A tyrosine on a β-strand, flanked by acidic and hydrophobic side chains, marked the site on mitochondrial ATP synthase regulatory component factor B where a 122-residue nanobody was modelled. The structures and binding effects described here all came from prediction, so they are plausible estimates and not measurements.

Target sequence: MYRGFDHLDGLTCVEEIKLNKCIYIEDACLERLSSIENLHESLYMMEVVSCGNVTDRGVIALHKLRNLEYLFLSDLPGIKDKQTTVDRLKTALPRLDIALDLD

Starting nanobody: QVQLVESGGGLVQAGASLRLSCAASGSNSRTFIKTMGWYRQAPGKQRELVAAIRSHRGRTNYADSVKGRFTISRDRAKNMVYLQMNSLKPEDTAVYYCNFEYFYGSLELESWGQGTQVTVSS

Residues were numbered sequentially along each chain, not by an antibody scheme. Every substitution was in the nanobody, within its binding loops CDR1, CDR2 and CDR3. Each variant was built from and compared with the parent sequence, meaning the best design up to that point.

## Variant 1

The substitutions were F to R at position 32 in CDR1 and S to Q at position 55 in CDR2. F32 had packed against target Y44, E69, Y70 and D97, while S55 only grazed E69. Predicted affinity decreased sharply, and no reliable bound pose emerged. Arginine might have suited the nearby acids, but it probably could not replace a ring lying against tyrosines.

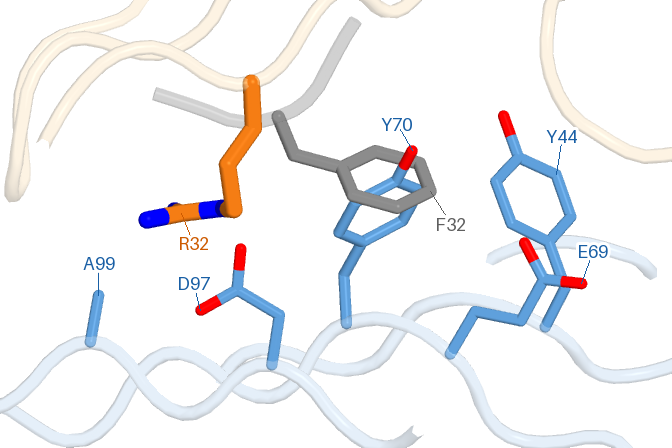
F to R at position 32 near target Y44, E69, Y70 and D97, with the old side chain gray, the new one orange and target residues blue. These views use one predicted model apiece and draw its polar contacts as dashes; a bond that most other predictions lack is treated as absent in the text.

## Variant 2

This variant combined R to S at position 30, F to Y at 32, K to R at 34 and H to R at 56. R30 had made a backbone hydrogen bond to target Y70, and F32 lay against that tyrosine. K34 formed a salt bridge with target E16, and H56 rested on E15 and Y44. The result was a large decrease in predicted affinity. The complex could not be modelled with confidence, leaving the responsible substitution unidentified.

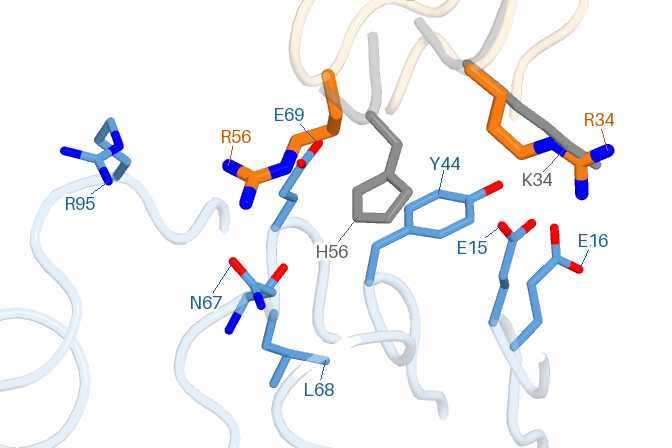
H to R at 56 and K to R at 34, overlaid on the parent pose near target E15, E16, Y44 and E69.

## Variant 3

R to Q at position 57 was paired with S to Y at 106 in CDR3. R57 had engaged target E41 through a salt bridge and a hydrogen bond to its backbone, and S106 sat against target F72. Predicted affinity decreased. Q57 only brushed target E69, which H56 now packed against, and Y106 stayed on F72. Losing E41 or accommodating the bulky tyrosine could have been costly, but the two were not separated.

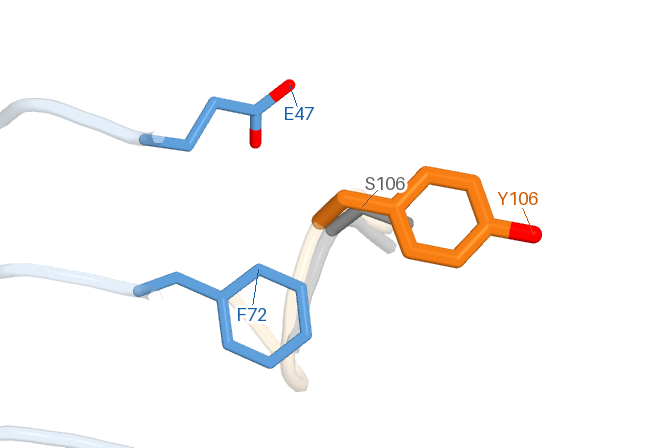
S to Y at 106 beside target E47 and F72.

## Variant 4

Valine entered twice, as S to V at position 29 and G to V at 105. S29 had lightly touched target A99, and the backbone of G105 hydrogen-bonded to target Y70. A steep decrease in predicted affinity followed, with no dependable pose. A branched side chain at 105 may have crowded the backbone's close approach to Y70.

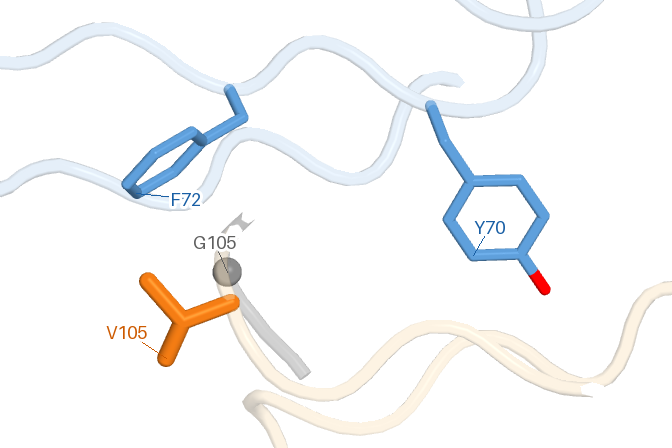
G to V at 105 beside target Y70 and F72.

## Variant 5

Next came F to E at position 32 and K to M at 34. The phenylalanine had covered the target patch around Y44 and Y70, and the lysine had paired with target E16. Predicted affinity decreased greatly, and the nanobody's placement became uncertain. Charge offered a likely explanation: glutamate would face the acidic E69 and D97, while methionine could form no salt bridge.

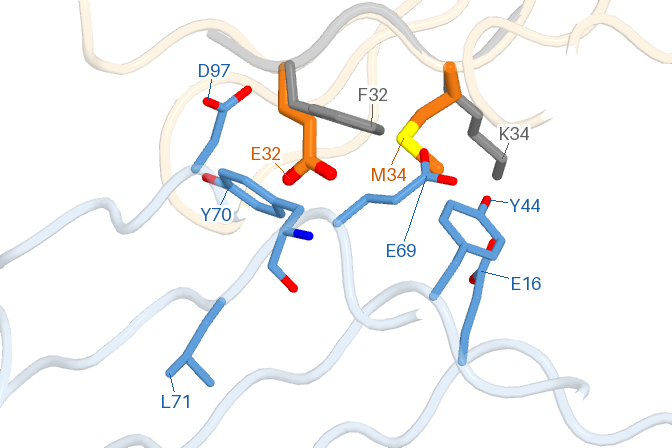
F to E at 32 and K to M at 34, overlaid on the parent pose near target E16, Y44, E69 and Y70.

## Variant 6

K to T at position 34 and R to Y at 54 replaced the residues that had formed salt bridges with target E16 and E15, respectively. There was a large decrease in predicted affinity. No credible pose remained, plausibly because these adjacent glutamates were both left without their positive partners.

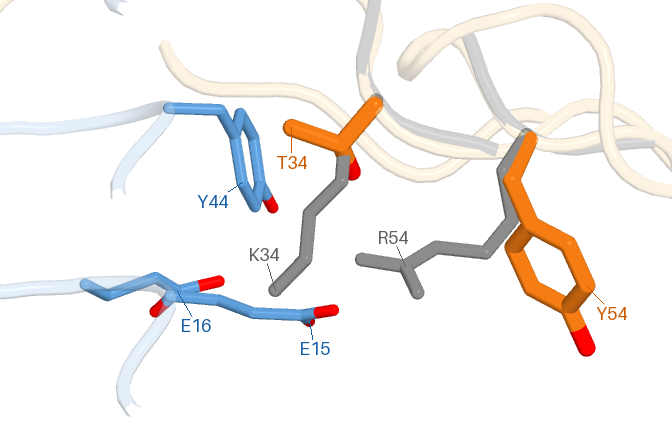
K to T at 34 and R to Y at 54, overlaid on the parent pose near target E15, E16 and Y44.

## Variant 7

The substitutions were R to K at position 30, R to I at 59, Y to D at 104 and E to D at 108. R30 had bonded to target Y70 through its backbone, while R59 and Y104 skimmed target E15 and Y70. E108 paired with target K18 but lay close to the like-charged E16.

Predicted affinity decreased. K30 kept the backbone bond and gained a salt bridge to target D101, D108 kept K18, and I59 and D104 made no lasting contact. Elsewhere, G105 lost its bond to Y70, S106 left F72, and K34 came near the positive K18. A disturbed CDR3 may have outweighed the gains.

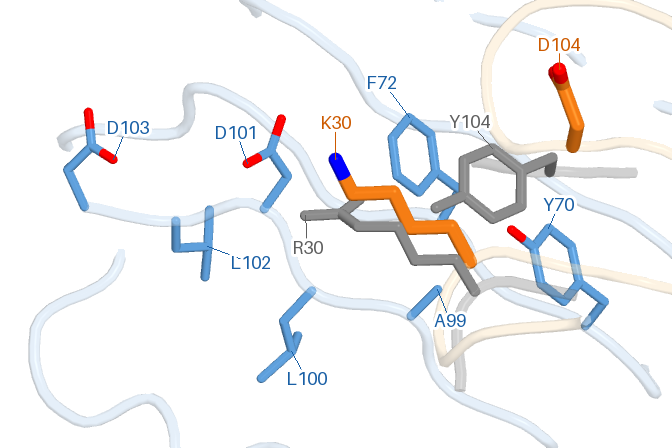
R to K at 30 and Y to D at 104 near target Y70, F72, D101 and L102.

## Variant 8

F to Y at position 32 was combined with R to G at 57. F32 had packed on target Y44, E69, Y70 and D97, and R57 had held target E41. Predicted affinity increased, and this variant became the parent sequence.

Y32 no longer packed on D97 but kept the other contacts and added a hydrogen bond to E69, a likely benefit of its hydroxyl. G57 had no persistent contact. The E41 salt bridge was therefore dispensable here, and tyrosine alone seemed an unlikely explanation for variant 2.

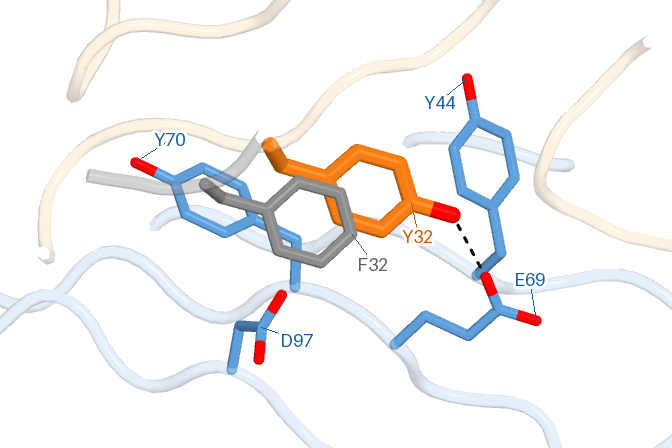
F to Y at 32 among target Y44, E69, Y70 and D97.

## Variant 9

This variant carried S to N at position 29, Y to F at 32, K to N at 34 and G to D at 105. S29 had grazed target I98 and A99, Y32 and G105 had hydrogen-bonded to target E69 and Y70, and K34 had paired with E16. Predicted affinity decreased steeply, without a trustworthy pose. Because phenylalanine had supported a pose earlier, the substitutions at 34 and 105 were stronger suspects.

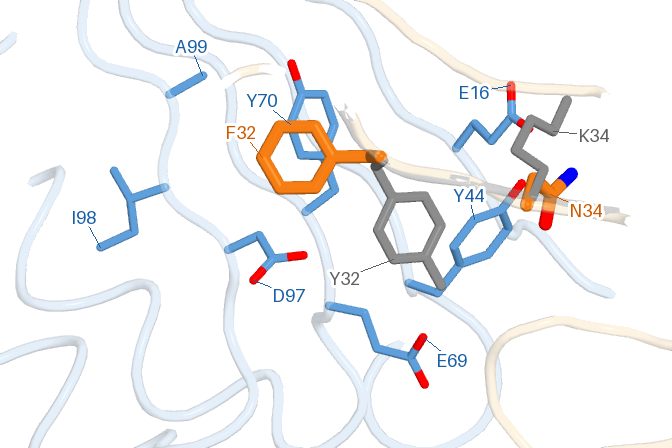
Y to F at 32 and K to N at 34, overlaid on the parent pose near target E16, Y44, E69 and Y70.

## Variant 10

S to L at position 29 accompanied R to L at 30. S29 had only skimmed target I98 and A99. In the current parent, R30 packed on target A99 and formed a salt bridge with D101, besides its backbone bond to Y70. The pair decreased predicted affinity. L29 remained peripheral, while L30 kept the backbone bond and packed on F72 and A99. That packing apparently did not make up for the lost polar contact.

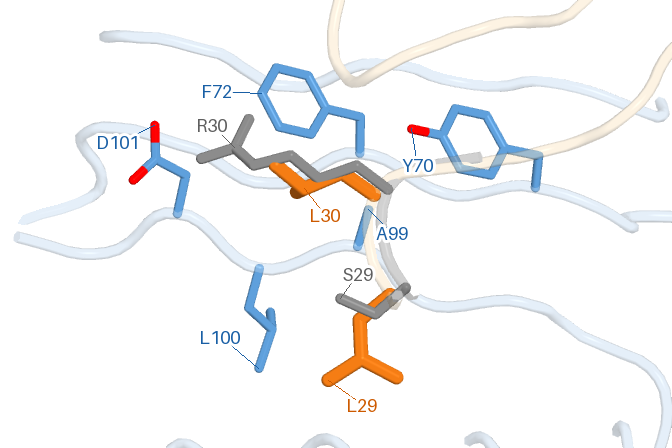
R to L at 30 and S to L at 29 near target Y70, F72, A99 and D101.

## Variant 11

The substitutions were R to P at position 54 and Y to I at 104. R54 had formed the salt bridge to target E15, whereas Y104 made only glancing contact with target Y70. Predicted affinity showed a large decrease, and no convincing complex was found. Proline removed the charge and may also have distorted CDR2, although a contribution from isoleucine could not be excluded.

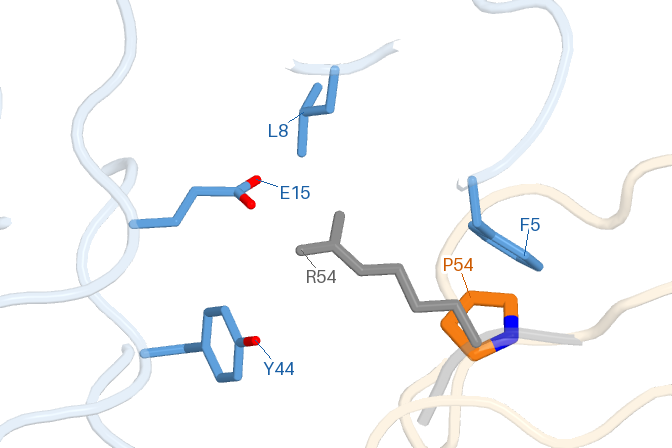
R to P at 54, overlaid on the parent pose near target E15 and Y44.

## Variant 12

Here the substitutions were S to E at position 29, R to N at 30, F to L at 103 and S to H at 106. S29 had brushed target I98 and A99, and R30 had contacted Y70, A99 and D101. F103 lay against target E16, Y44, M45 and Y70, and S106 against F72. An increase in predicted affinity made this the new parent sequence.

N30 kept the backbone bond to Y70, and both it and Y104 packed on target L102. The smaller L103 retained M45 and Y70, while E29 and H106 made only light contacts. The new packing on L102 may have offset the lost D101 salt bridge, but no single substitution could be credited.

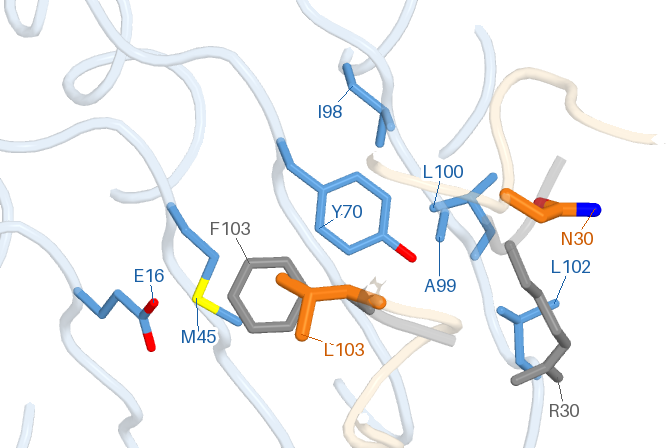
R to N at 30 and F to L at 103 near target M45, Y70 and L102.

## Variant 13

M to S at position 36 was tried with H to S at 106. M36 had no steady contact with the target, and H106 lightly touched target E47, F72 and D103. Predicted affinity increased, and both substitutions entered the parent sequence. The restored S106 now hydrogen-bonded to E47, suggesting that a small hydroxyl suited this spot. S36 stayed off the interface, so contacts did not explain any effect it had.

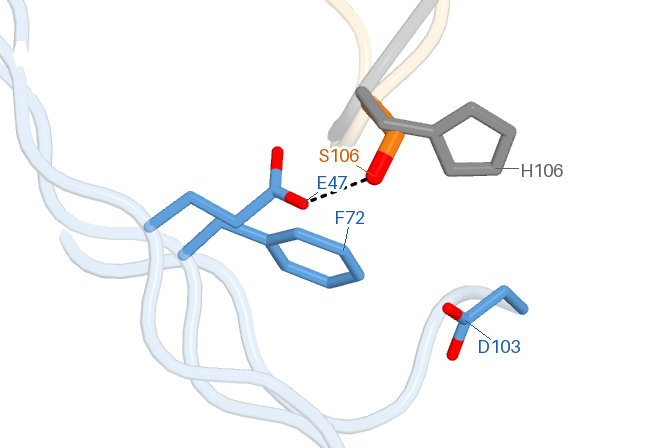
H to S at 106 beside target E47, F72 and D103.

## Variant 14

N to V at position 30 was joined by Y to Q at 32. N30 had bonded to target Y70 and packed on L102, while Y32 lay against target Y44 and Y70 and bonded to E69. The decrease in predicted affinity was large, and the pose was no longer well defined. Glutamine could still donate hydrogen bonds, so the missing aromatic ring was a plausible cause.

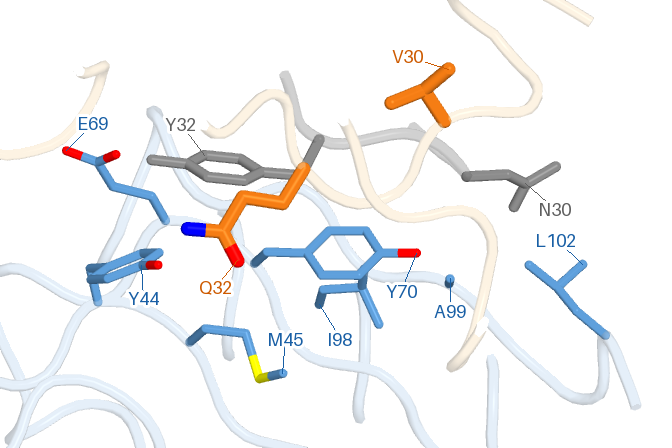
Y to Q at 32 and N to V at 30, overlaid on the parent pose near target Y44, E69, Y70 and L102.

## Variant 15

This variant paired N to D at position 30 with K to W at 34. N30 had contacted target Y70 and L102, and K34 had paired with target E16. Predicted affinity decreased sharply, leaving no reliable placement. Adding a negative charge and replacing a positive one with a bulky ring probably suited this acidic surface poorly.

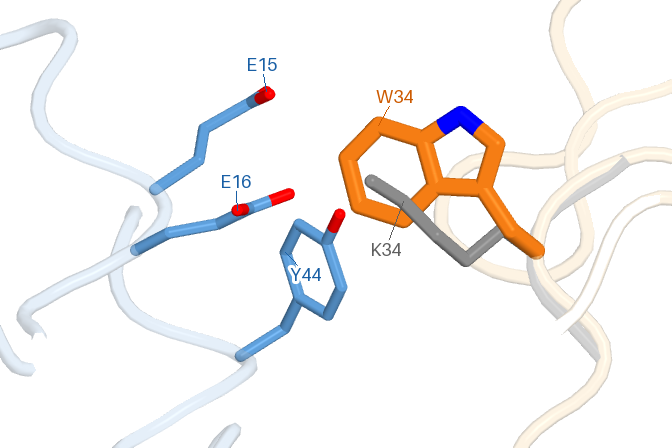
K to W at 34, overlaid on the parent pose near target E15, E16 and Y44.

## Variant 16

Y to R at position 104 came with S to A at 106. Y104 had packed on target L102, and S106 had hydrogen-bonded to target E47. Predicted affinity decreased greatly, although a bound pose persisted. R104 merely grazed Y70, and A106 rested on F72 with no hydroxyl to offer E47. Either lost contact could have contributed.

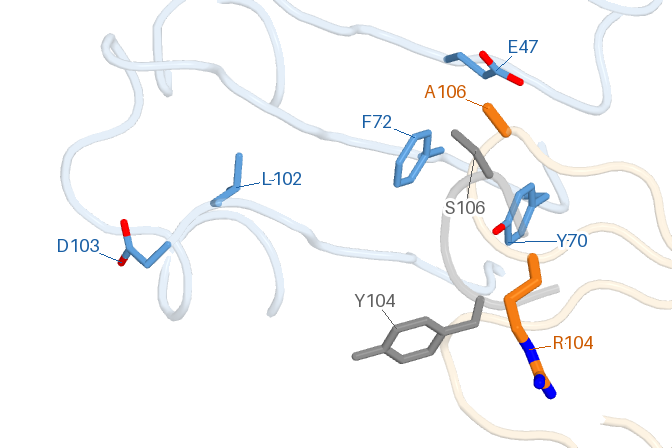
S to A at 106 and Y to R at 104 near target E47, Y70, F72 and L102.

## Variant 17

The substitutions were L to G at position 103 and G to P at 105. L103 had packed on target M45 and Y70, and G105 had bonded to Y70 through its backbone. A large decrease in predicted affinity resulted, with no dependable pose. Glycine removed the hydrophobic side chain, while proline, being rigid and lacking a backbone NH, probably disrupted the approach to Y70.

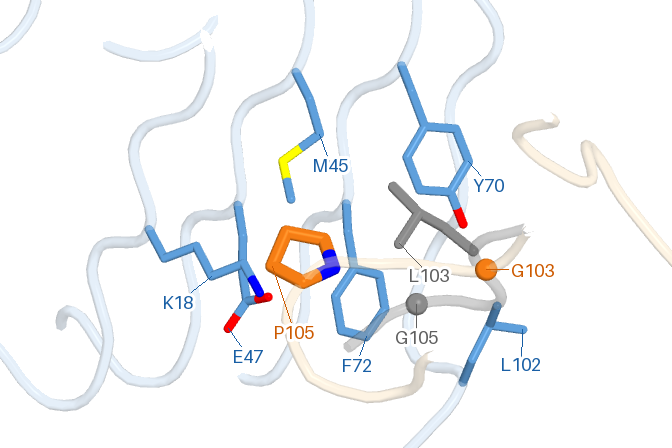
G to P at 105 and L to G at 103, overlaid on the parent pose near target M45, Y70 and F72.

## The resulting design

Variant 13 was the best overall, with a confidently modelled interface and a large increase in predicted affinity over the start. It carried Y32 and G57 from variant 8, E29, N30 and L103 from variant 12, and its own S36.

Final nanobody: QVQLVESGGGLVQAGASLRLSCAASGSNENTYIKTSGWYRQAPGKQRELVAAIRSHGGRTNYADSVKGRFTISRDRAKNMVYLQMNSLKPEDTAVYYCNFEYLYGSLELESWGQGTQVTVSS

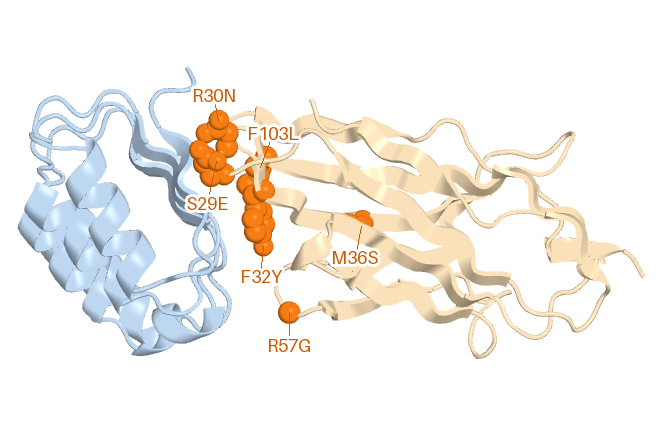
The final complex, with the target pale blue, the nanobody pale orange and side chains differing from the start as orange spheres.

The predictions favored a binder organized around target Y70, with backbone hydrogen bonds from positions 30 and 105, an aromatic ring at 32 and a hydrophobic side chain at 103 that also reached target M45. Tyrosine at 32 added a bond to target E69. Around this center, they favored K34 and R54 opposite target E16 and E15, N30 and Y104 against target L102, and a small hydroxyl at 106 for target E47. Nanobody H56 on target Y44 and E108 paired with target K18 completed the interface, whereas salt bridges to E41 and D101 were dispensable.

The predictions disfavored variants that lost the ring at 32, replaced G105 or R54, or exchanged K34, even for arginine. Since substitutions always came in groups, these preferences remained inferences from recurring patterns.